# Refining a minibinder against a riboflavin biosynthesis protein

The starting design was a helical, 81-residue minibinder set against a riboflavin biosynthesis protein from Bacilli, possibly a single domain of it. All structures and binding effects here were computed rather than measured, and may be mistaken.

Target sequence: MEILEFNDELKFDEELILVLGYFDGLHRGHQSLFTEAKKIAAVLNLKIAVFTFPEKPTLTFNKFEPEMLLKLTSDEKRADLFAENGVDYLVFKDFTSNFAHQTSTEFAESVVKRFNPKVVITGFDYTTGSDMKNLKSTEDYRVVIMPEKADEHGKISSTRIRKAVEEGDIAQANELLGYSYETRGLVVHGFARGRQLGYPTANLVIKDYVHLPAVGVYTCDVIFAGERHRGFASIGYNDTFNGTEKTVEVHIFDFNGEIYGEKLTVLWLDKIRDMIKFDGIDQLIKQMKEDEQIARDFKA

Starting binder sequence: MITEEEDELLYELSEFYMEFEGLVSTRHLVLNYFRDLYEKNPEELLEFMEDFAKEHKNSPNYEEFMELIKELKKLVEKKER

Structure prediction before any mutation:
Amino acid sequence: MEILEFNDELKFDEELILVLGYFDGLHRGHQSLFTEAKKIAAVLNLKIAVFTFPEKPTLTFNKFEPEMLLKLTSDEKRADLFAENGVDYLVFKDFTSNFAHQTSTEFAESVVKRFNPKVVITGFDYTTGSDMKNLKSTEDYRVVIMPEKADEHGKISSTRIRKAVEEGDIAQANELLGYSYETRGLVVHGFARGRQLGYPTANLVIKDYVHLPAVGVYTCDVIFAGERHRGFASIGYNDTFNGTEKTVEVHIFDFNGEIYGEKLTVLWLDKIRDMIKFDGIDQLIKQMKEDEQIARDFKA
Amino acid sequence: MITEEEDELLYELSEFYMEFEGLVSTRHLVLNYFRDLYEKNPEELLEFMEDFAKEHKNSPNYEEFMELIKELKKLVEKKER
């Protein structure tokens, strides 16, 4: 897959399939567009291009709030998902106010035609230009508008998945995504003195603007050094004065190595429970043994 | 409200506790319990840690743990003033 910038020099000499959208999470509804794109590509012997944005367009239209930076995937995961879905060219354009002021007709002329498309594929809710119109077929290309994907509870959408993640319903999020929700982090010492007693947990620093699950205790798998391990994770708050930032801690079962400085991928599998206040240490220890057993016994 | 100094000490105490007990857990779980106890009754946490230490006198890290308990004792005594 080639990753390209949309600029005045960008040119495609061959006909291709163009897929339009932002695709936050690249969930099962989004994947249906790429399933159709791959079917058409096989019949017509064409490559697949995506035209998209590095950041969500909502940042350009709305008063800034910091949570607007949050996405369902890291930039790296989003690119991996595009590649896994058969994309040959991933083309980025900054979504500026000048770009946003184009009409649907201007978008078709200045953007769509630049890809030399035979077929253009969009979701049912995709509109173009300041006039908010659906892209229309021309003599040069056919527009395929994919129907809404839904399950028994309604539309499969990034908003629904985001709510599930924020509520800690990771099983629901994973079902809608078609893959395990993930967080990537760097293993660091805690904010304490960094003493070496043993290695009971991994403290993660998350640099990506990705939604974290709710505070609680979770079954997870952990990927590092190309190997997948079972463990469990807790999400808590940094508890000095404000306690407003979530912290992620992971225990990797049956692992006794030092991993400070390693990059981990946490695959969230299921929520075990909320945080509980305990009347005594014996109740805490009993609950922790139950948490371990639940995580070890979990079958994806 | 727990100060940054107090919380760093509770963090380290939770790590020693988990190590000596051989607990399979994340520190959030033990630390949250110690935070709650310290806020409600810091003397009770100190007594718990002192009694716990008596059971681990032969631990490789016993002396370092006792240093942390001495720090906890100083903080508990300051809270009464």

The binder's first helix lay along target loops bearing Phe191, Arg193, Arg195 and Thr240. The following loop and the start of helix 2 rested on target strands around Ser234 and Glu249, while later turns met the target helix carrying Ile281, Leu284 and Met288. Each replacement was made in the best binder so far, called the incumbent.

## Design 1: Val30Ser

Val30, in helix 2, rested against the target's Met288. Taken on its own, Val30Ser appeared to strongly disfavor predicted binding and was dropped. The variant could not be placed reliably on the target. A small hydroxyl group probably made a poor substitute for valine's nonpolar surface beside methionine.

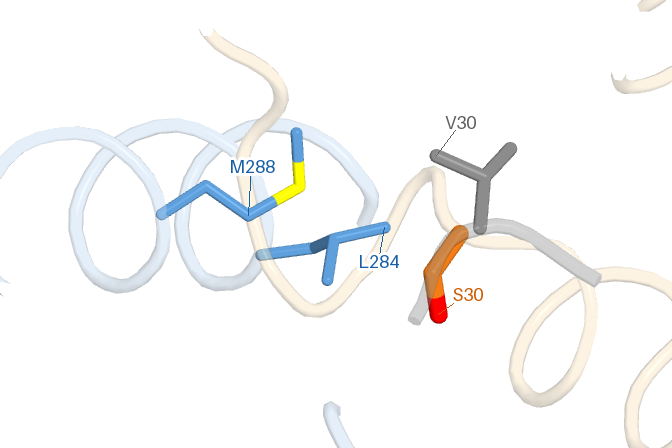
Val30Ser overlaid on the incumbent's pose, with the old side chain gray, the new one orange, and target residues Leu284 and Met288 blue. Each close-up shows one of several predicted models, with close polar atoms joined by dashes; the description keeps to bonds found in a majority of the models.

## Design 2: Phe16Tyr

Phe16, in helix 1, touched the target's Leu197. The prediction for Phe16Tyr was a probable wash, so phenylalanine stayed. Tyrosine kept the same contact, suggesting that its hydroxyl added little.

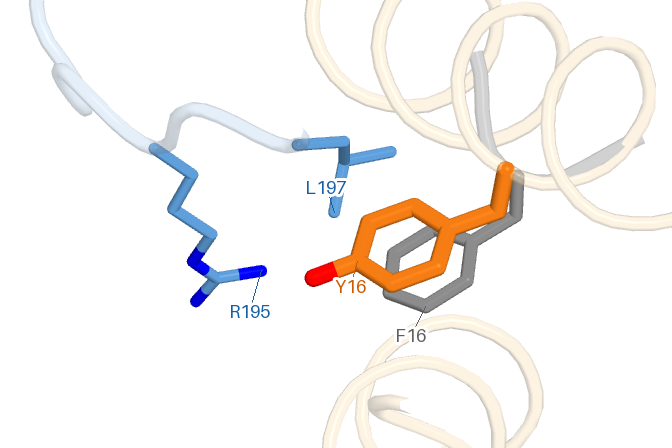
Phe16Tyr with target residues Arg195 and Leu197.

## Design 3: His28Trp

His28, early in helix 2, nestled against target residues 234–236 and 247–249. It hydrogen-bonded to Ser234 and Thr247 and, through its backbone, to Glu249. The computed effect of His28Trp was to weaken binding greatly, and histidine was retained. No dependable bound arrangement emerged. The larger indole probably could neither fit this close setting nor reproduce histidine's hydrogen bonds.

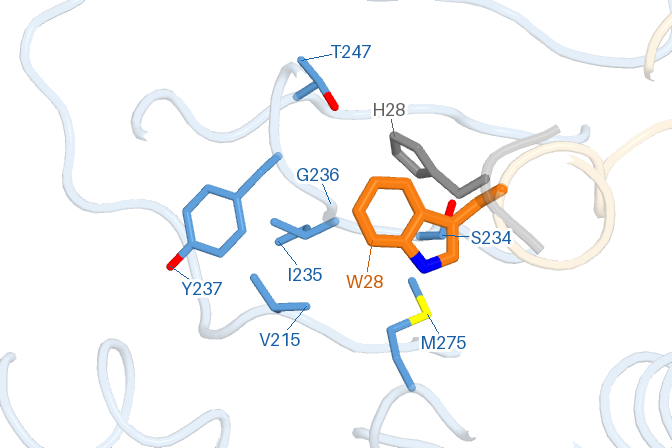
His28Trp overlaid on the incumbent's pose, with target residues including Ser234, Gly236 and Thr247.

## Design 4: Tyr33Thr

Tyr33, in helix 2, lay against the target's Phe278, Gly280, Ile281 and Leu284 and hydrogen-bonded to the Ile281 backbone. The Tyr33Thr replacement spared predicted affinity, and the incumbent stood. Threonine still reached Phe278 and Leu284, while the binder's Leu29, Val30 and Phe34 gained contacts with Val217, Leu284 and Ile281, respectively. This repacking may have offset the missing ring.

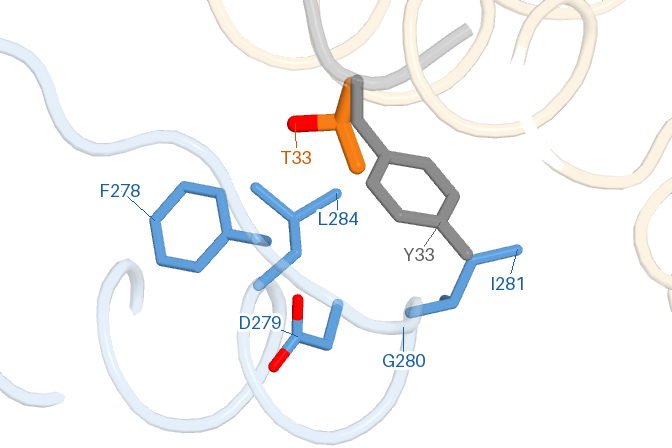
Tyr33Thr with target residues including Phe278, Ile281 and Leu284.

## Design 5: Asn32Gly

Asn32, in helix 2, only grazed the target's Met275. Judged against the incumbent, Asn32Gly conferred no clear change in modelled binding and was set aside. Glycine made no lasting contact, but there had probably been little to lose.

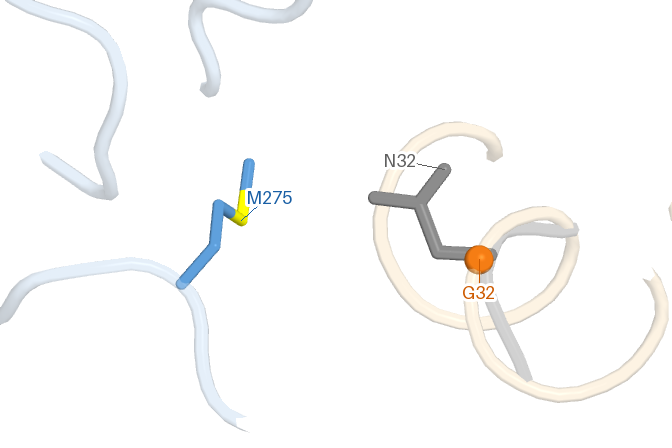
Asn32Gly with target residue Met275.

## Design 6: Glu8Thr

Glu8, in helix 1, leaned on the target's Phe191. For predicted binding, Glu8Thr was about neutral, so glutamate remained. The shorter threonine merely brushed Phe191 and Arg193, suggesting that close packing here contributed little.

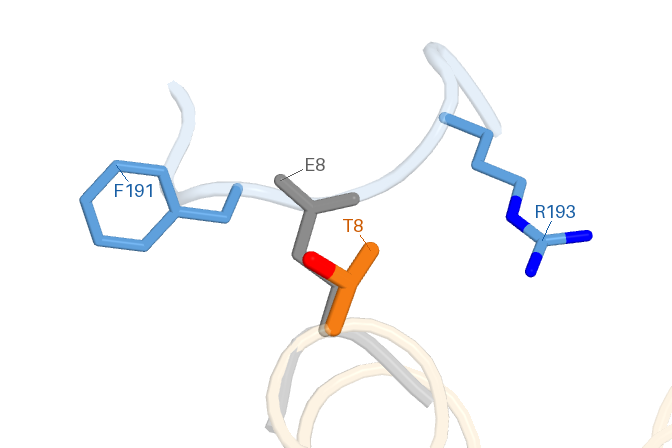
Glu8Thr with target residues Phe191 and Arg193.

## Design 7: Asp7Pro

Asp7, in helix 1, held its negative charge near the target's likewise negative Asp239. By itself, Asp7Pro appeared binding-neutral in the prediction and was not kept. Proline removed the charge and touched the target's Thr240, but its tendency to disturb helices may have cancelled any benefit.

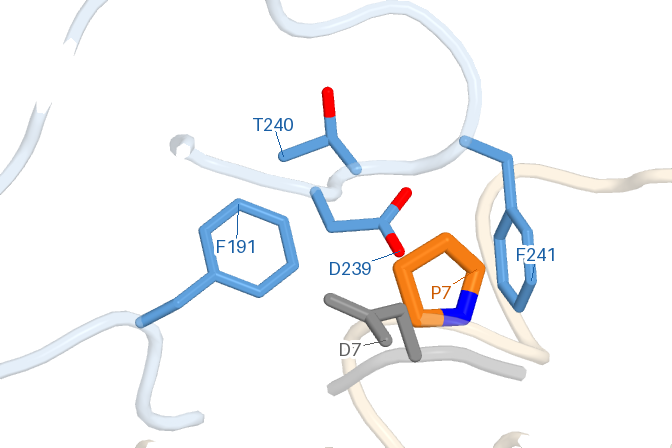
Asp7Pro with target residues Phe191, Asp239, Thr240 and Phe241.

## Design 8: Asp7Asn

The same aspartate, still beside the target's Asp239, was next replaced by its amide. The computed verdict on Asp7Asn was a probable improvement, and this design became the incumbent. Asparagine rested against the target's Thr240. Proline had done so too, so the advantage may have come from relieving repulsion while preserving a normal helical backbone and a polar side chain.

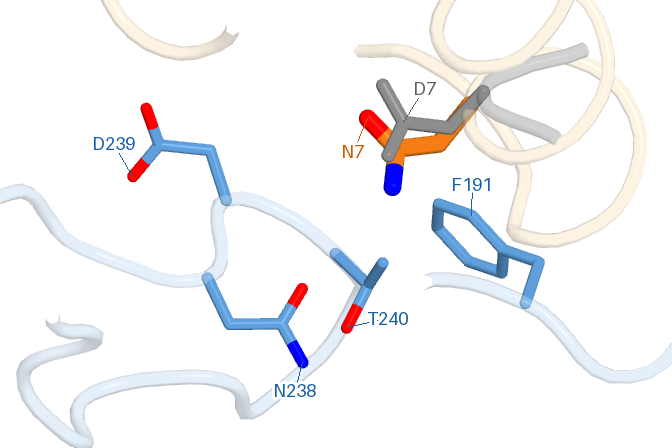
Asp7Asn with target residues Phe191, Asn238, Asp239 and Thr240.

## Design 9: Thr26His

Thr26, in the loop before helix 2, contacted the target's Thr201, Phe232, Ser234, Glu249 and Val250, with a hydrogen bond to Ser234. What Thr26His did to predicted binding was weaken it severely, and it was discarded. The binder found no convincing placement, probably because the imidazole was too bulky to sit against these strands.

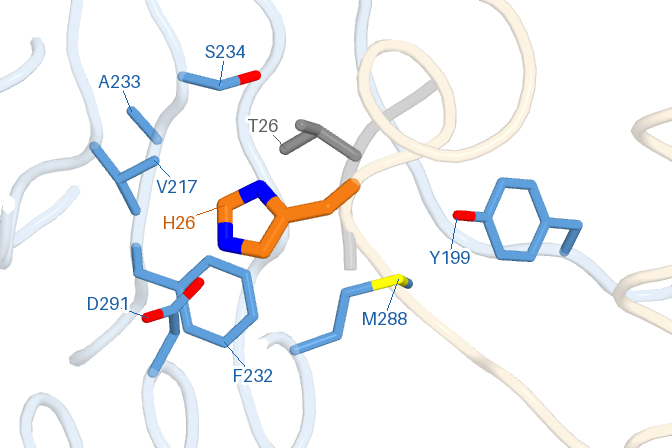
Thr26His with target residues including Phe232, Ala233, Ser234 and Met288.

## Design 10: Ser25Gly

Ser25, in the same loop, touched the target's Met288. The Ser25Gly replacement boosted predicted affinity and was carried forward. Glycine only skimmed the target around Phe232 and Met288, but the binder's Leu29 now reached Met288. Glycine's small size and backbone freedom may have let its neighbors settle more comfortably.

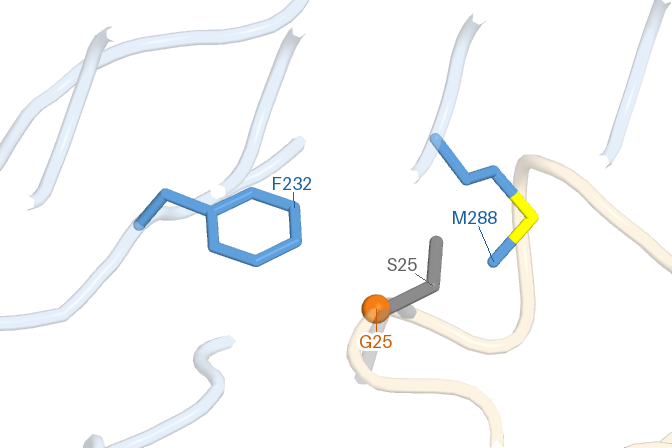
Ser25Gly with target residues Phe232 and Met288.

## Design 11: Phe16Leu

Phe16 still lay against the target's Leu197. Compared with the incumbent, Phe16Leu brought no real change in expected binding and was not adopted. Leucine touched the target's Arg195 instead. Elsewhere, the binder's Phe34 gained contact with Ile281, and its Arg35 lost a salt bridge to Asp239. An aromatic ring seemed optional at position 16.

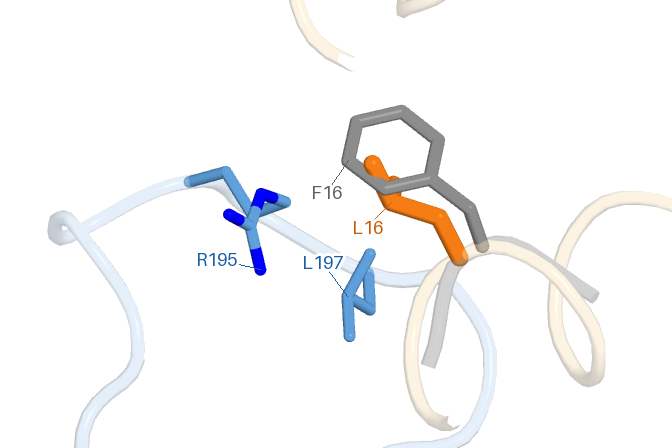
Phe16Leu with target residues Arg195 and Leu197.

## Design 12: Thr26Pro

Thr26 still sat on the target's strands, hydrogen-bonded to Ser234. For modelled binding, Thr26Pro was beneficial, and it joined the incumbent. Proline gave up that hydrogen bond but fitted against Phe232, Ala233, Ser234, Glu249 and His251. The binder's His28 lost its bond to the Ser234 backbone, while Glu8 gained bonds to the target backbone at Ala192 and Arg193. A compact ring may have braced the loop without the crowding suspected for histidine.

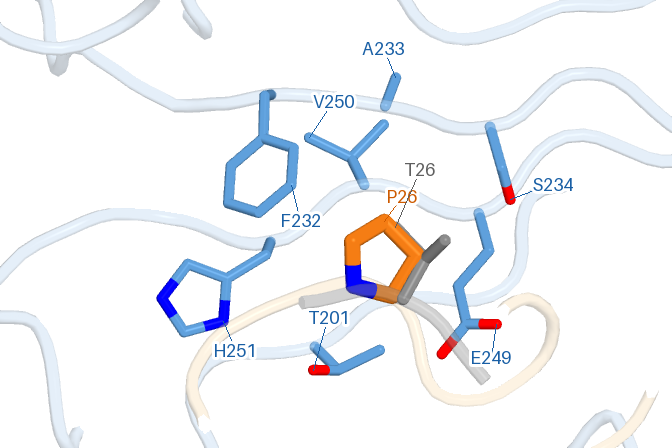
Thr26Pro with target residues including Phe232, Ser234, Glu249 and His251.

## Design 13: Arg27Val

Arg27, at the start of helix 2, hydrogen-bonded to the target's Thr201 and, through its backbone, to Glu249. Its original salt bridge to Glu249 had already gone. On its own, Arg27Val appeared to favor predicted binding and was kept. Valine made only glancing contact with those residues, but the binder's Tyr11 gained hydrogen bonds to Asn203 and Glu249, and Met1 reached Phe241. The binder's Glu8 lost some contacts around Ala192 and Arg193. Removing the long arginine may have given Tyr11 better access to the strands.

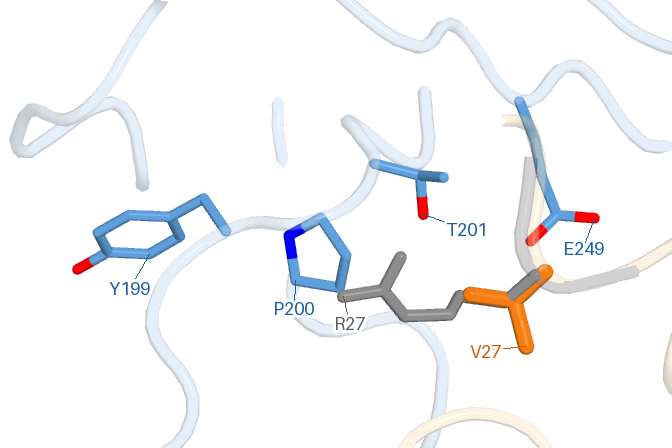
Arg27Val with target residues Tyr199, Pro200, Thr201 and Glu249.

## Design 14: Glu12Gln

Glu12, in helix 1, formed salt bridges with the target's Arg193 and Arg195. Glu12Gln was computed to be a probable wash, leaving the incumbent in place. Glutamine stayed against Arg193 and hydrogen-bonded to it, perhaps compensating for the lost charge pairing.

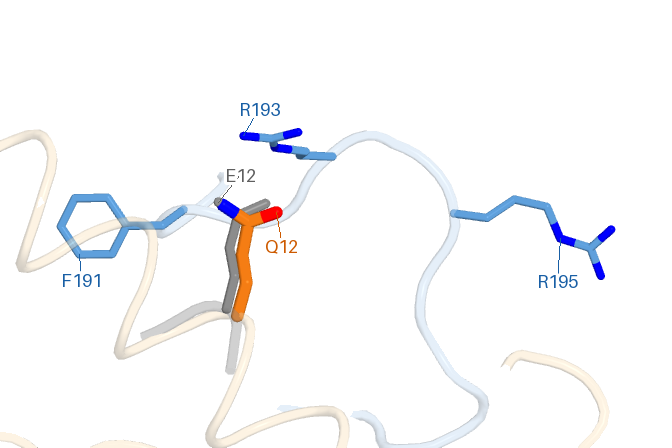
Glu12Gln with target residues Phe191, Arg193 and Arg195.

## Design 15: Met1Leu

Met1, at the binder's amino terminus, lay across the target's Asp239, Thr240 and Phe241. Met1Leu left predicted binding much as it was, and methionine stayed. Leucine retained contact with Thr240 and Phe241, so either nonpolar side chain seemed adequate.

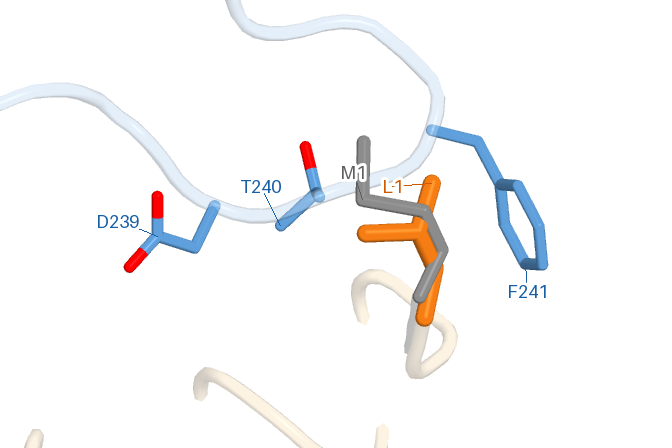
Met1Leu with target residues Asp239, Thr240 and Phe241.

## Design 16: Tyr33Phe

Tyr33 still covered the target's Phe278, Gly280, Ile281 and Leu284 and bonded to the Ile281 backbone. The Tyr33Phe replacement spared expected affinity but was not taken up. Phenylalanine preserved the packing without the hydrogen bond, and the binder's Asp36 gained a salt bridge to Lys277. As with threonine, tyrosine's hydrogen bond appeared dispensable.

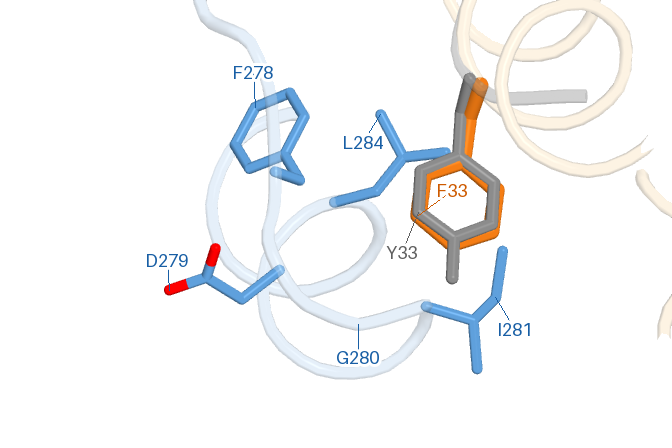
Tyr33Phe with target residues including Phe278, Gly280, Ile281 and Leu284.

## The best design and what the target favors

The best design carried Asp7Asn/Ser25Gly/Thr26Pro/Arg27Val. It was predicted to bind far better than the starting design, and its interface was modelled with confidence.

Final binder sequence: MITEEENELLYELSEFYMEFEGLVGPVHLVLNYFRDLYEKNPEELLEFMEDFAKEHKNSPNYEEFMELIKELKKLVEKKER

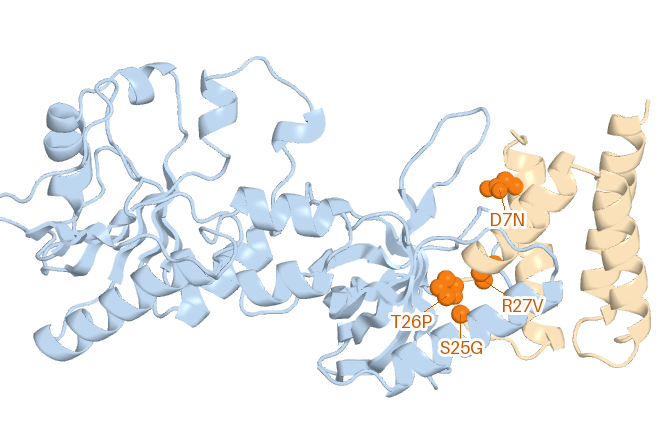
The final complex, with the target pale blue, the binder pale orange, and side chains that differ from the start as orange spheres.

The predictions favored compact residues where the binder's loop entered helix 2: glycine at 25, proline at 26 and valine at 27. Beside them, histidine was preferred to tryptophan at 28, where it ended up hydrogen-bonded to the target's Glu249. The binder's Leu23, Leu29, Val30, Tyr33 and Phe34 supplied nonpolar cover for the target patch around Ile281, Leu284 and Met288.

Along helix 1, the predictions favored a neutral amide at position 7, which in the final complex hydrogen-bonded to the target's Asn238. The binder's Tyr11, never itself varied, joined Phe191 packing to hydrogen bonds with Asn203 and Glu249. Binder positions 1, 8, 12, 16, 32 and 33 tolerated the replacements tried without gaining from them. The features to avoid, on these predictions, were bulky rings at 26 or 28, a small polar residue at 30, and a negative charge at 7 facing the target's Asp239.